The target is an antibiotic biosynthesis monooxygenase from Cystobacterineae.

Target sequence, possibly a single domain: MSDERVEMTAFITAKPGKEVEIKAALNKLVAETVKEPGCILFRILEDLENPGRFVLWEIFQNRDALRVHMEKEHTRDYFSLGLTAGTQVMKLKTV

Starting nanobody, numbered sequentially like the target: QVQLVESGGGLVQAGGSLRLSCAASGRTQSIMSMAWFRRAPGKEREFVAAIDWLGFDIYYTDSVKGRFTISRDHAKNTVSLQMNSLRPEDTAVYYCAAQSDYRIRIEGFSSWGQGTRVTVSA

Co-folded model of the target and the binder:
């Protein structure tokens, strides 16, 4: 079984008019996600030149840890708020 | 609610290729995994392929492995099925499906399209 770390970057764009709300929701998602035993890194950054656009850098111990994260109430709640215009994900590995 | 609309079906000769597409609309943020199923004449609907929201877990039924490729475009809220090396036994109505759980469960798909017909002639 592969227990390789899962690393990804998400580019997140807020819906117009939801820029303040999504920042609060993302900060709450980070605060809860970093408590997960399988979370190695979960950082949110905002584009200084384009408010309402964010970069989320995340690392989980393995695919099972990622699946657990995706099923967590705090993650499901974030998606249910519907605050994004778009999310683009890059799957990453160490060079 | 979520609406799913398939397209790209048609008539193709054996050995040919076809690309199906499924567009999702409505409350699309609730969609965590998507799949293709098919129903051949006189047979039960069967699972073909599935993909999770992030594209890490991808599953195929054995008879299509290496010939079919499922993919997902989050910007367009679409899932596609590239079907290569088609065989007459691939003839079926193909259905797009979605579920709200991230982990893929074949019995967990609750939103369905109306289907698109694929006919593969000998």
């Amino acid at each position: 079984m592969s227990d390789e770390r899962v690393e990804m970057t998400a580019f997140i764009t807020a819906k117009p008019g939801k820029e303040v709300e999504i920042k609060a929701a993302l900060n709450k998602l980070v605060a809860e996600t970093v408590k997960e035993p399988g979370c190695i890194l979960f950082r949110i950054l905002e584009d200084l030149e384009n408010p309402g656009r964010f970069v989320l850098w995340e690392i989980f111990q393995n695919r099972d840890a990622l699946r657990v994260h995706m099923e967590k109430e705090h993650t499901r709640d974030y998606f249910s708020l519907g605050l994004t215009a778009g999310t683009q994900v890059m799957k990453l590995k160490t060079v | 609610q979520v609406q799913l609309v398939e397209s790209g079906g048609g008539l193709v000769q054996a050995g040919g290729s076809l690309r199906l597409s499924c567009a999702a609309s409505g409350r699309t943020q609730s969609i965590m995994s998507m799949a293709w199923f098919r129903r051949a004449p006189g047979k039960e609907r069967e699972f073909v392929a599935a993909i999770d929201w992030l594209g890490f877990d991808i599953y195929y039924t054995d008879s299509v492995k290496g010939r079919f490729t499922i993919s997902r475009d989050h910007a367009k809220n679409t899932v596609s099925l590239q079907m290569n090396s088609l065989r007459p036994e691939d003839t079926a109505v193909y259905y797009c499906a979605a579920q709200s759980d991230y982990r893929i469960r074949i019995e967990g798909f609750s939103s369905w399209g109306q289907g698109t017909r694929v006919t593969v002639s000998a």

All structures and binding outcomes here are predictions from computed models, not measurements.

Problem: In the first round, binder Gly55 in CDR2 changes to Trp. How does this compare with the starting design?

Solution: Predicted affinity falls. Neither design settles into a reliable modelled position on the target, so contacts cannot explain the difference. The starting design remains the parent, the best design so far, on which the next change is made.

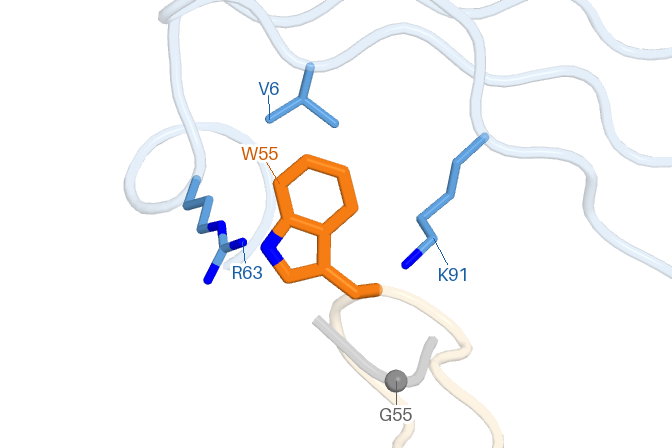
Gly55 to Trp, with the old residue in gray, the new one in orange, and target Val6, Arg63 and Lys91 in blue. Throughout, dashed lines are the polar contacts of just the one model drawn; only those that persist from model to model count as bonds in the text.

Problem: What follows from changing binder Trp53 to Phe, also in CDR2?

Solution: The change is predicted to be beneficial and is carried forward. The model now places the nanobody with some confidence, with Phe53 against Phe79 on a target helix. The smaller ring may fit better beside this aromatic partner, though there is no dependable picture of Trp53 for comparison.

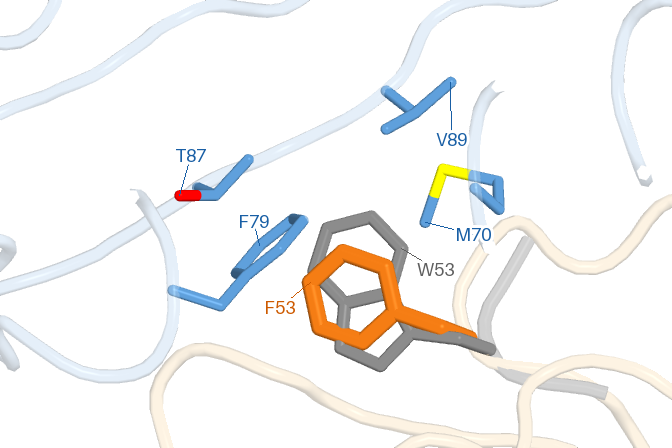
Trp53 to Phe, with target Met70, Phe79, Thr87 and Val89.

Problem: Does changing binder Ser33 to Ala in CDR1 make a difference?

Solution: Predicted affinity rises, and Ala33 joins the parent. Neither side chain touches the target consistently, but binder Phe53 gains a contact with Thr87 on a target strand. Removing the hydroxyl may therefore help indirectly, by altering how the binder's loops settle.

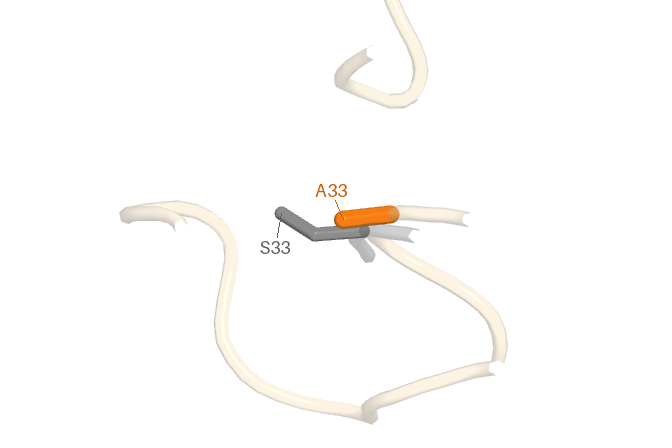
Ser33 to Ala, with no target residue near enough to draw.

Problem: In CDR3, how does the design fare on changing binder Tyr102 to Phe?

Solution: This is predicted to be deleterious, so Tyr102 stays. Both rings rest against Arg67 and Met70 on a target helix. The hydroxyl may suit these partly polar surroundings, but the contacts do not reveal its role.

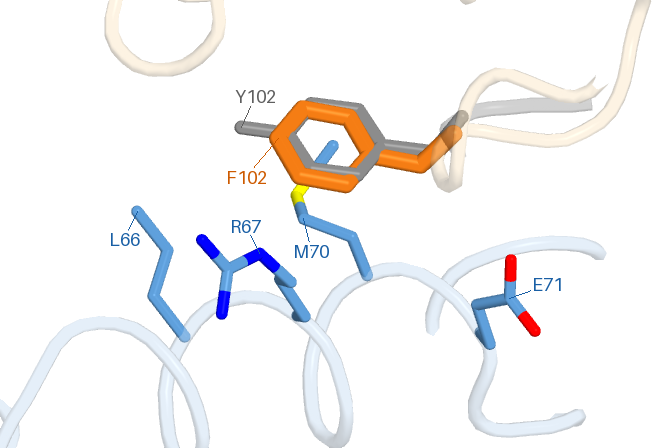
Tyr102 to Phe, with target Leu66, Arg67, Met70 and Glu71.

Problem: What is the effect of changing binder Phe56 to Ala in CDR2?

Solution: Predicted affinity falls sharply, and the parent stands. Phe56 lies against target strand residues Val6, Met8 and Lys91 and helix residues Arg63 and Leu66, while its backbone hydrogen-bonds to Arg63. With Ala, no convincing complex emerges. A methyl group probably cannot cover this patch of hydrophobic side chains and the carbon stems of Arg and Lys.

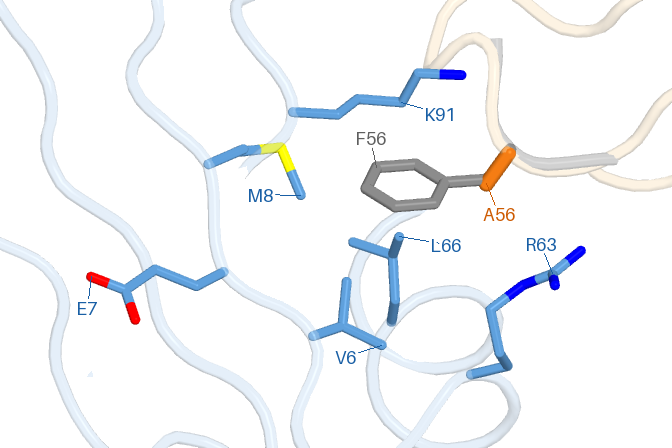
Phe56 to Ala, overlaid on the parent's pose, with target Val6, Met8, Arg63, Leu66 and Lys91.

Problem: At the same binder position, what about Phe56 to Trp?

Solution: The change is predicted to be damaging and is dropped. Trp keeps the backbone hydrogen bond and most of the packing, but loses target Met8. Elsewhere, binder Phe53 parts from target Thr87, and binder Arg103 no longer packs against target Glu71. The larger ring system may shift the whole nanobody.

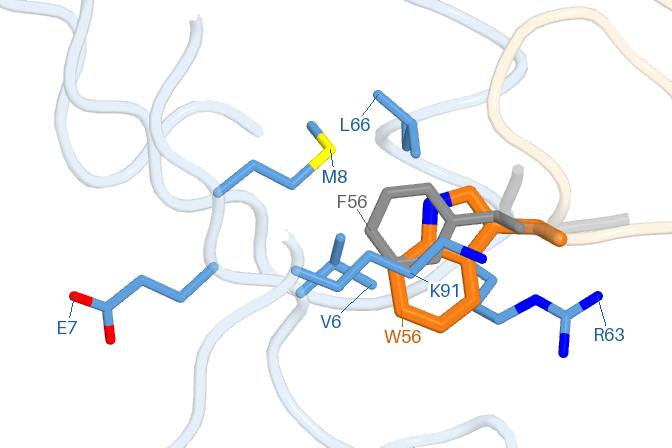
Phe56 to Trp, with target Val6, Met8, Arg63, Leu66 and Lys91.

Problem: This round changes binder Arg103 to Asp in CDR3. What happens?

Solution: It is predicted to be strongly deleterious, and Arg103 is retained. In the parent, Arg103 lies along target Arg67 and Glu71 and forms a salt bridge with Glu71. The variant cannot be placed reliably, plausibly because Asp is too short for that packing and brings a negative charge toward the glutamate.

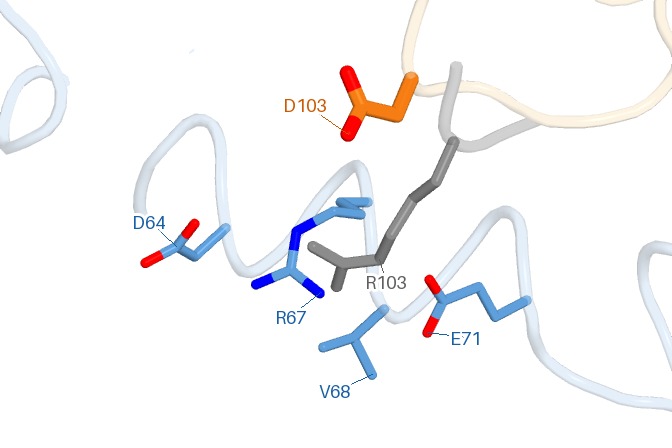
Arg103 to Asp, with target Asp64, Arg67, Val68 and Glu71.

Problem: Back in CDR2, how does changing binder Phe56 to Asp turn out?

Solution: Predicted affinity drops steeply, so Phe56 remains. The ring's broad contact around target Val6, Met8 and Leu66 gives way to an uncertain arrangement of the two proteins. Asp probably leaves the patch underfilled, as Ala would, and burying its charge carries an added cost.

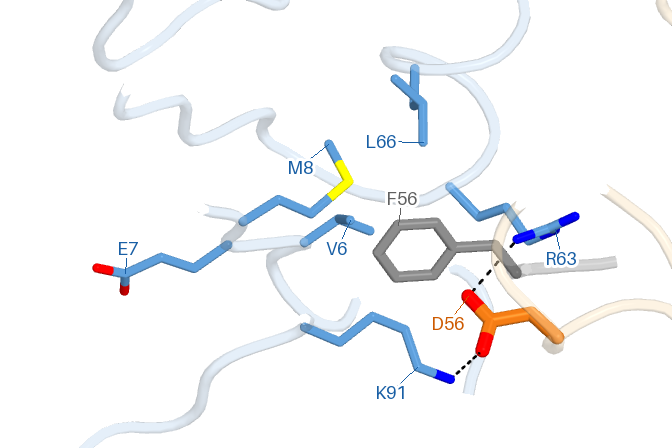
Phe56 to Asp, with target Val6, Glu7, Met8, Arg63, Leu66 and Lys91.

Problem: What does changing binder Gln29 to Thr in CDR1 do?

Solution: The change is predicted to be advantageous and is kept. Gln29 touches Gly82 and hydrogen-bonds to the backbone of Thr84, both in a target loop. Thr29 still touches Gly82 but bonds to the backbone of target Phe79 instead. A shorter, less flexible side chain may give up less freedom in making such a bond.

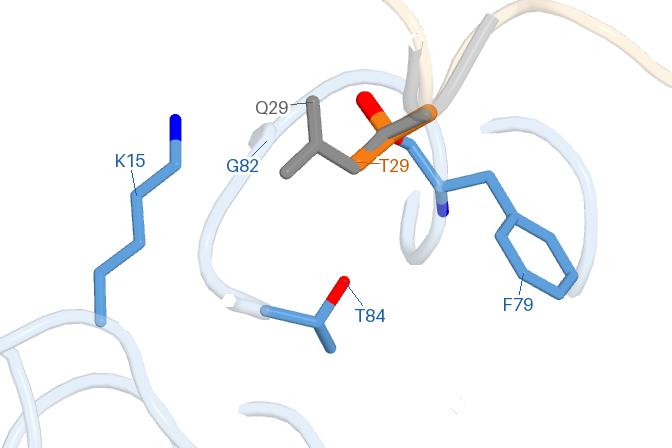
Gln29 to Thr, with target Lys15, Phe79, Gly82 and Thr84.

Problem: With Thr29 now in the parent, what comes of changing binder Arg103 to Asp?

Solution: Once more it is predicted to be severely damaging and is discarded. Arg103 still supplies packing and a salt bridge to target Glu71, whereas the Asp variant has no well-defined binding mode. The CDR1 change does not appear to offset that loss.

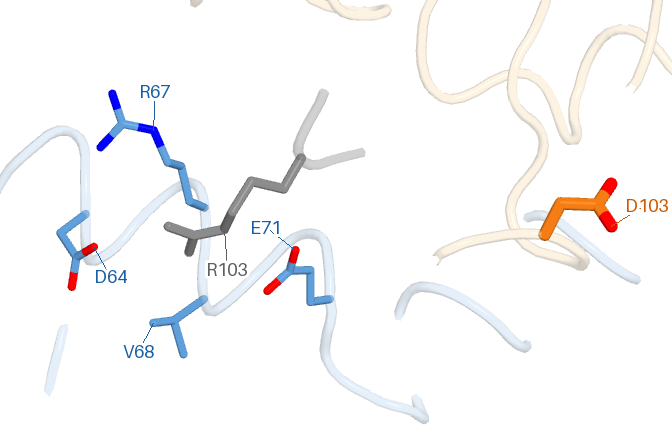
Arg103 to Asp, overlaid on the parent's pose, with target Asp64, Arg67, Val68 and Glu71.

Problem: What if the binder change is Arg103 to Leu?

Solution: Predicted affinity again falls far below that of the parent, which keeps Arg. Leu offers a hydrophobic surface but cannot pair with target Glu71, and the model finds no trustworthy placement. Since Leu is uncharged, repulsion alone cannot explain the results at this position. Arginine's positive charge, its reach, or both seem to matter.

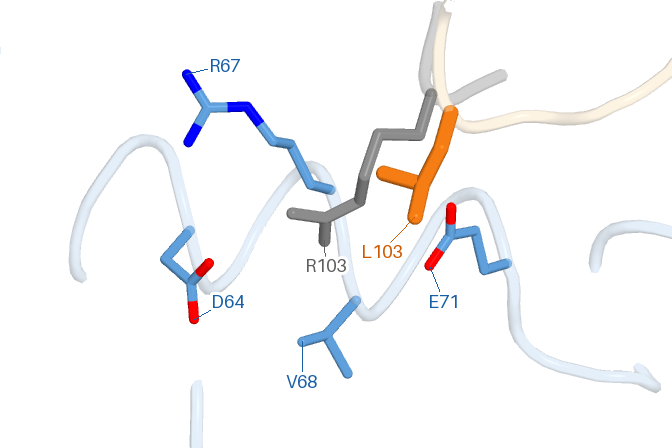
Arg103 to Leu, overlaid on the parent's pose, with target Asp64, Arg67, Val68 and Glu71.

Problem: Nearby in CDR3, how does the design respond to changing binder Asp101 to Arg?

Solution: The change is predicted to be beneficial, giving a new parent. Asp101 forms a salt bridge with target Arg76. Arg101 pairs with target Glu71 instead and lies against Arg76 despite their like charges. Binder Tyr102 gains a backbone hydrogen bond to Glu71, while binder Arg103 loses its salt bridge there. The rearranged network apparently outweighs the lost pairings and any repulsion.

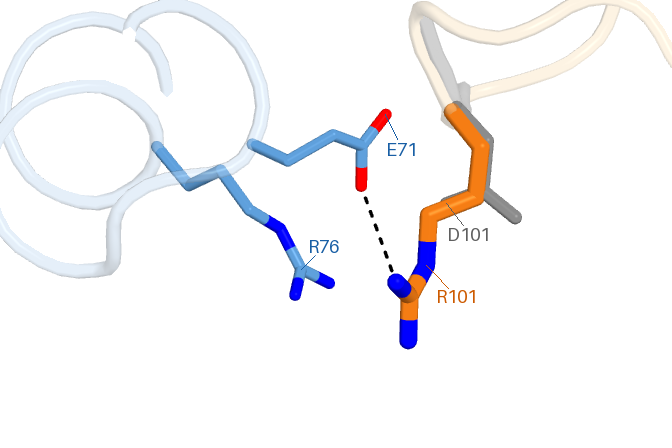
Asp101 to Arg, with target Glu71 and Arg76.

Problem: How does changing binder Phe56 to Tyr in CDR2 compare with the parent?

Solution: It is predicted to be neutral, and the parent keeps Phe. Tyr meets the same target residues, including Met8, and preserves the backbone hydrogen bond to Arg63. Taken with Ala, Asp and Trp, this suggests a site suited to a single six-membered aromatic ring.

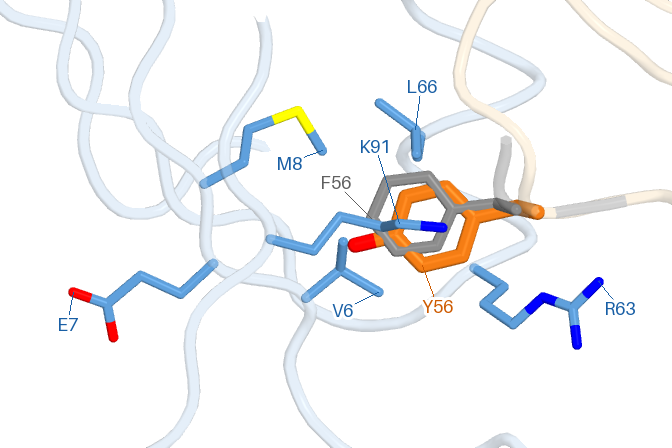
Phe56 to Tyr, with target Val6, Met8, Arg63, Leu66 and Lys91.

Problem: In the same loop, what results from changing binder Phe53 to Tyr?

Solution: Predicted affinity is about level, so Phe53 stays. Tyr holds on to target Phe79 but loses the contact with target Thr87, which suggests that the aromatic pairing is the more important one.

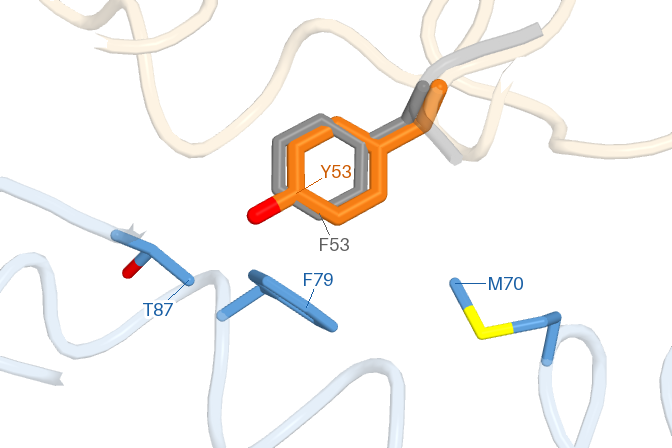
Phe53 to Tyr, with target Met70, Phe79 and Thr87.

Problem: This round changes binder Gly55 to Lys in CDR2. What is the outcome?

Solution: The change is predicted to be highly deleterious and is left behind. Gly55 makes a backbone hydrogen bond to target Lys91, while the variant has no clear position on the target. Repulsion from Lys91 could contribute, but uncharged Trp also fares worse in the starting design. Tight space or a backbone shape that favors glycine would fit both results.

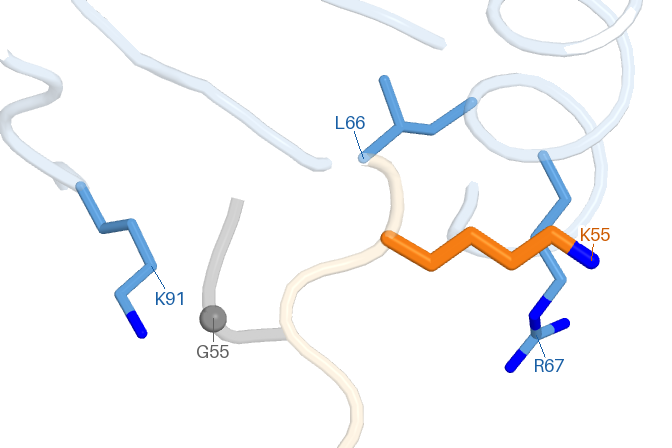
Gly55 to Lys, overlaid on the parent's pose, with target Leu66, Arg67 and Lys91.

Problem: What happens on changing binder Asp57 to Glu in CDR2?

Solution: Predicted affinity falls, and Asp57 is retained. Asp forms salt bridges with target Arg63 and Arg67, whereas Glu pairs only with Arg67. Binder Arg103 also loses its packing against target Glu71 and the salt bridge it makes with target Asp64 in this parent. The extra methylene may put the charge out of register with the helix.

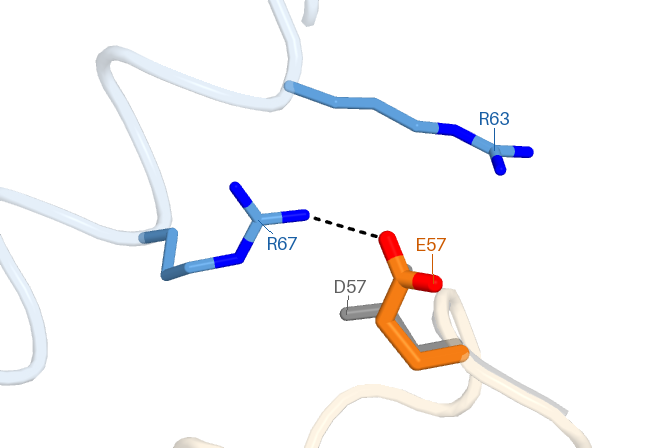
Asp57 to Glu, with target Arg63 and Arg67.

Problem: And what of changing binder Asp57 to Trp?

Solution: This is predicted to be tolerated, with no clear gain, so the parent is unchanged. Trp trades the salt bridges for packing against target Arg63, Asp64 and Arg67. Binder Phe53 and Phe56 lose their packing with target Thr87 and Arg63, respectively, and binder Arg103 loses its bridge to Asp64. The broad ring's new contacts may roughly repay those losses.

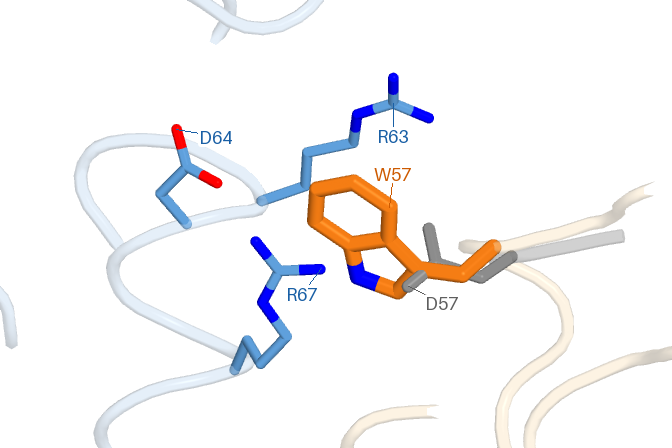
Asp57 to Trp, with target Arg63, Asp64 and Arg67.

Problem: In CDR3, what is the effect of changing binder Gln99 to Glu?

Solution: The change is predicted to be damaging and is not adopted. Neither residue has a lasting contact with the target, yet binder framework residue His74 loses touch with target Gln88. The added charge may disturb the loop, but the contacts leave the cause unclear.

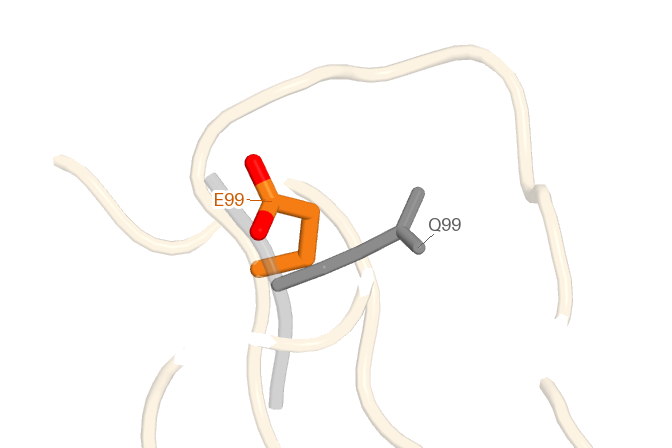
Gln99 to Glu, with no target residue near enough to draw.

Problem: One position along, how does changing binder Ser100 to Glu fare?

Solution: It is predicted to be neutral, and Ser100 stays. Neither side chain engages the target steadily, so the new charge may simply face solvent.

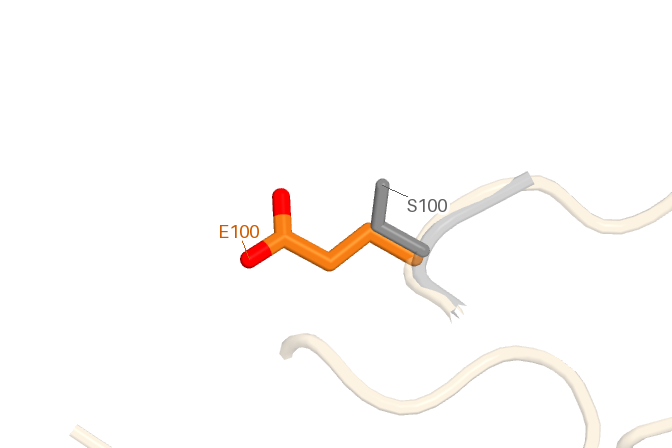
Ser100 to Glu, with no target residue near enough to draw.

The best design overall carries Gln29 to Thr, Ser33 to Ala, Trp53 to Phe and Asp101 to Arg. Its predicted binding is far better than that of the starting design, and its interface is modelled with moderate confidence.

Final sequence: QVQLVESGGGLVQAGGSLRLSCAASGRTTSIMAMAWFRRAPGKEREFVAAIDFLGFDIYYTDSVKGRFTISRDHAKNTVSLQMNSLRPEDTAVYYCAAQSRYRIRIEGFSSWGQGTRVTVSA

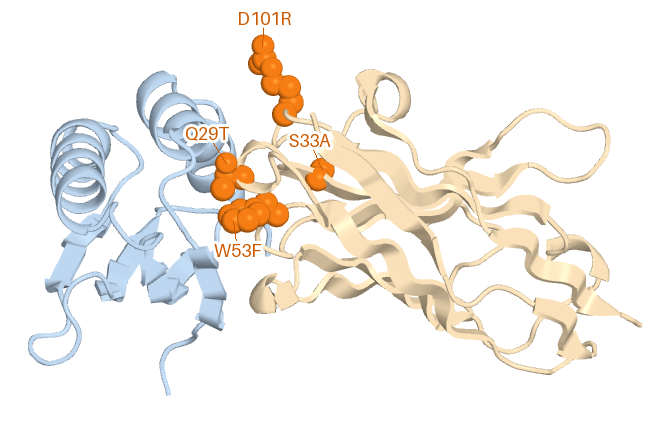
The whole final complex, with the target in pale blue, the binder in pale orange, and side chains that differ from the start as orange spheres.

Against this target, the predictions favor a binder whose CDR2 covers the hydrophobic surface between strands and helices. Binder position 56 needs Phe or Tyr against target Val6, Met8 and Leu66, and position 53 suits either ring beside target Phe79. Glycine is preferred at 55. At 57, Asp pairs with target Arg63 and Arg67, although Trp does about as well through packing. Binder Leu54 also contacts target Met8, Leu66, Met70 and Val89, but its importance is untested, as is that of binder Met32 and His74.

In CDR3, the predictions favor Arg at 101 and 103, pairing with target Glu71 and Asp64, with Tyr between them. In CDR1 they favor Thr at 29, bonded to the target backbone, and Ala at 33 in what seems a supporting role. The changes most to avoid are Ala or Asp at binder position 56, Asp or Leu at 103, and Lys at 55. Smaller predicted penalties come with Trp at 53, 55 or 56, Glu at 57 or 99, and Phe at 102.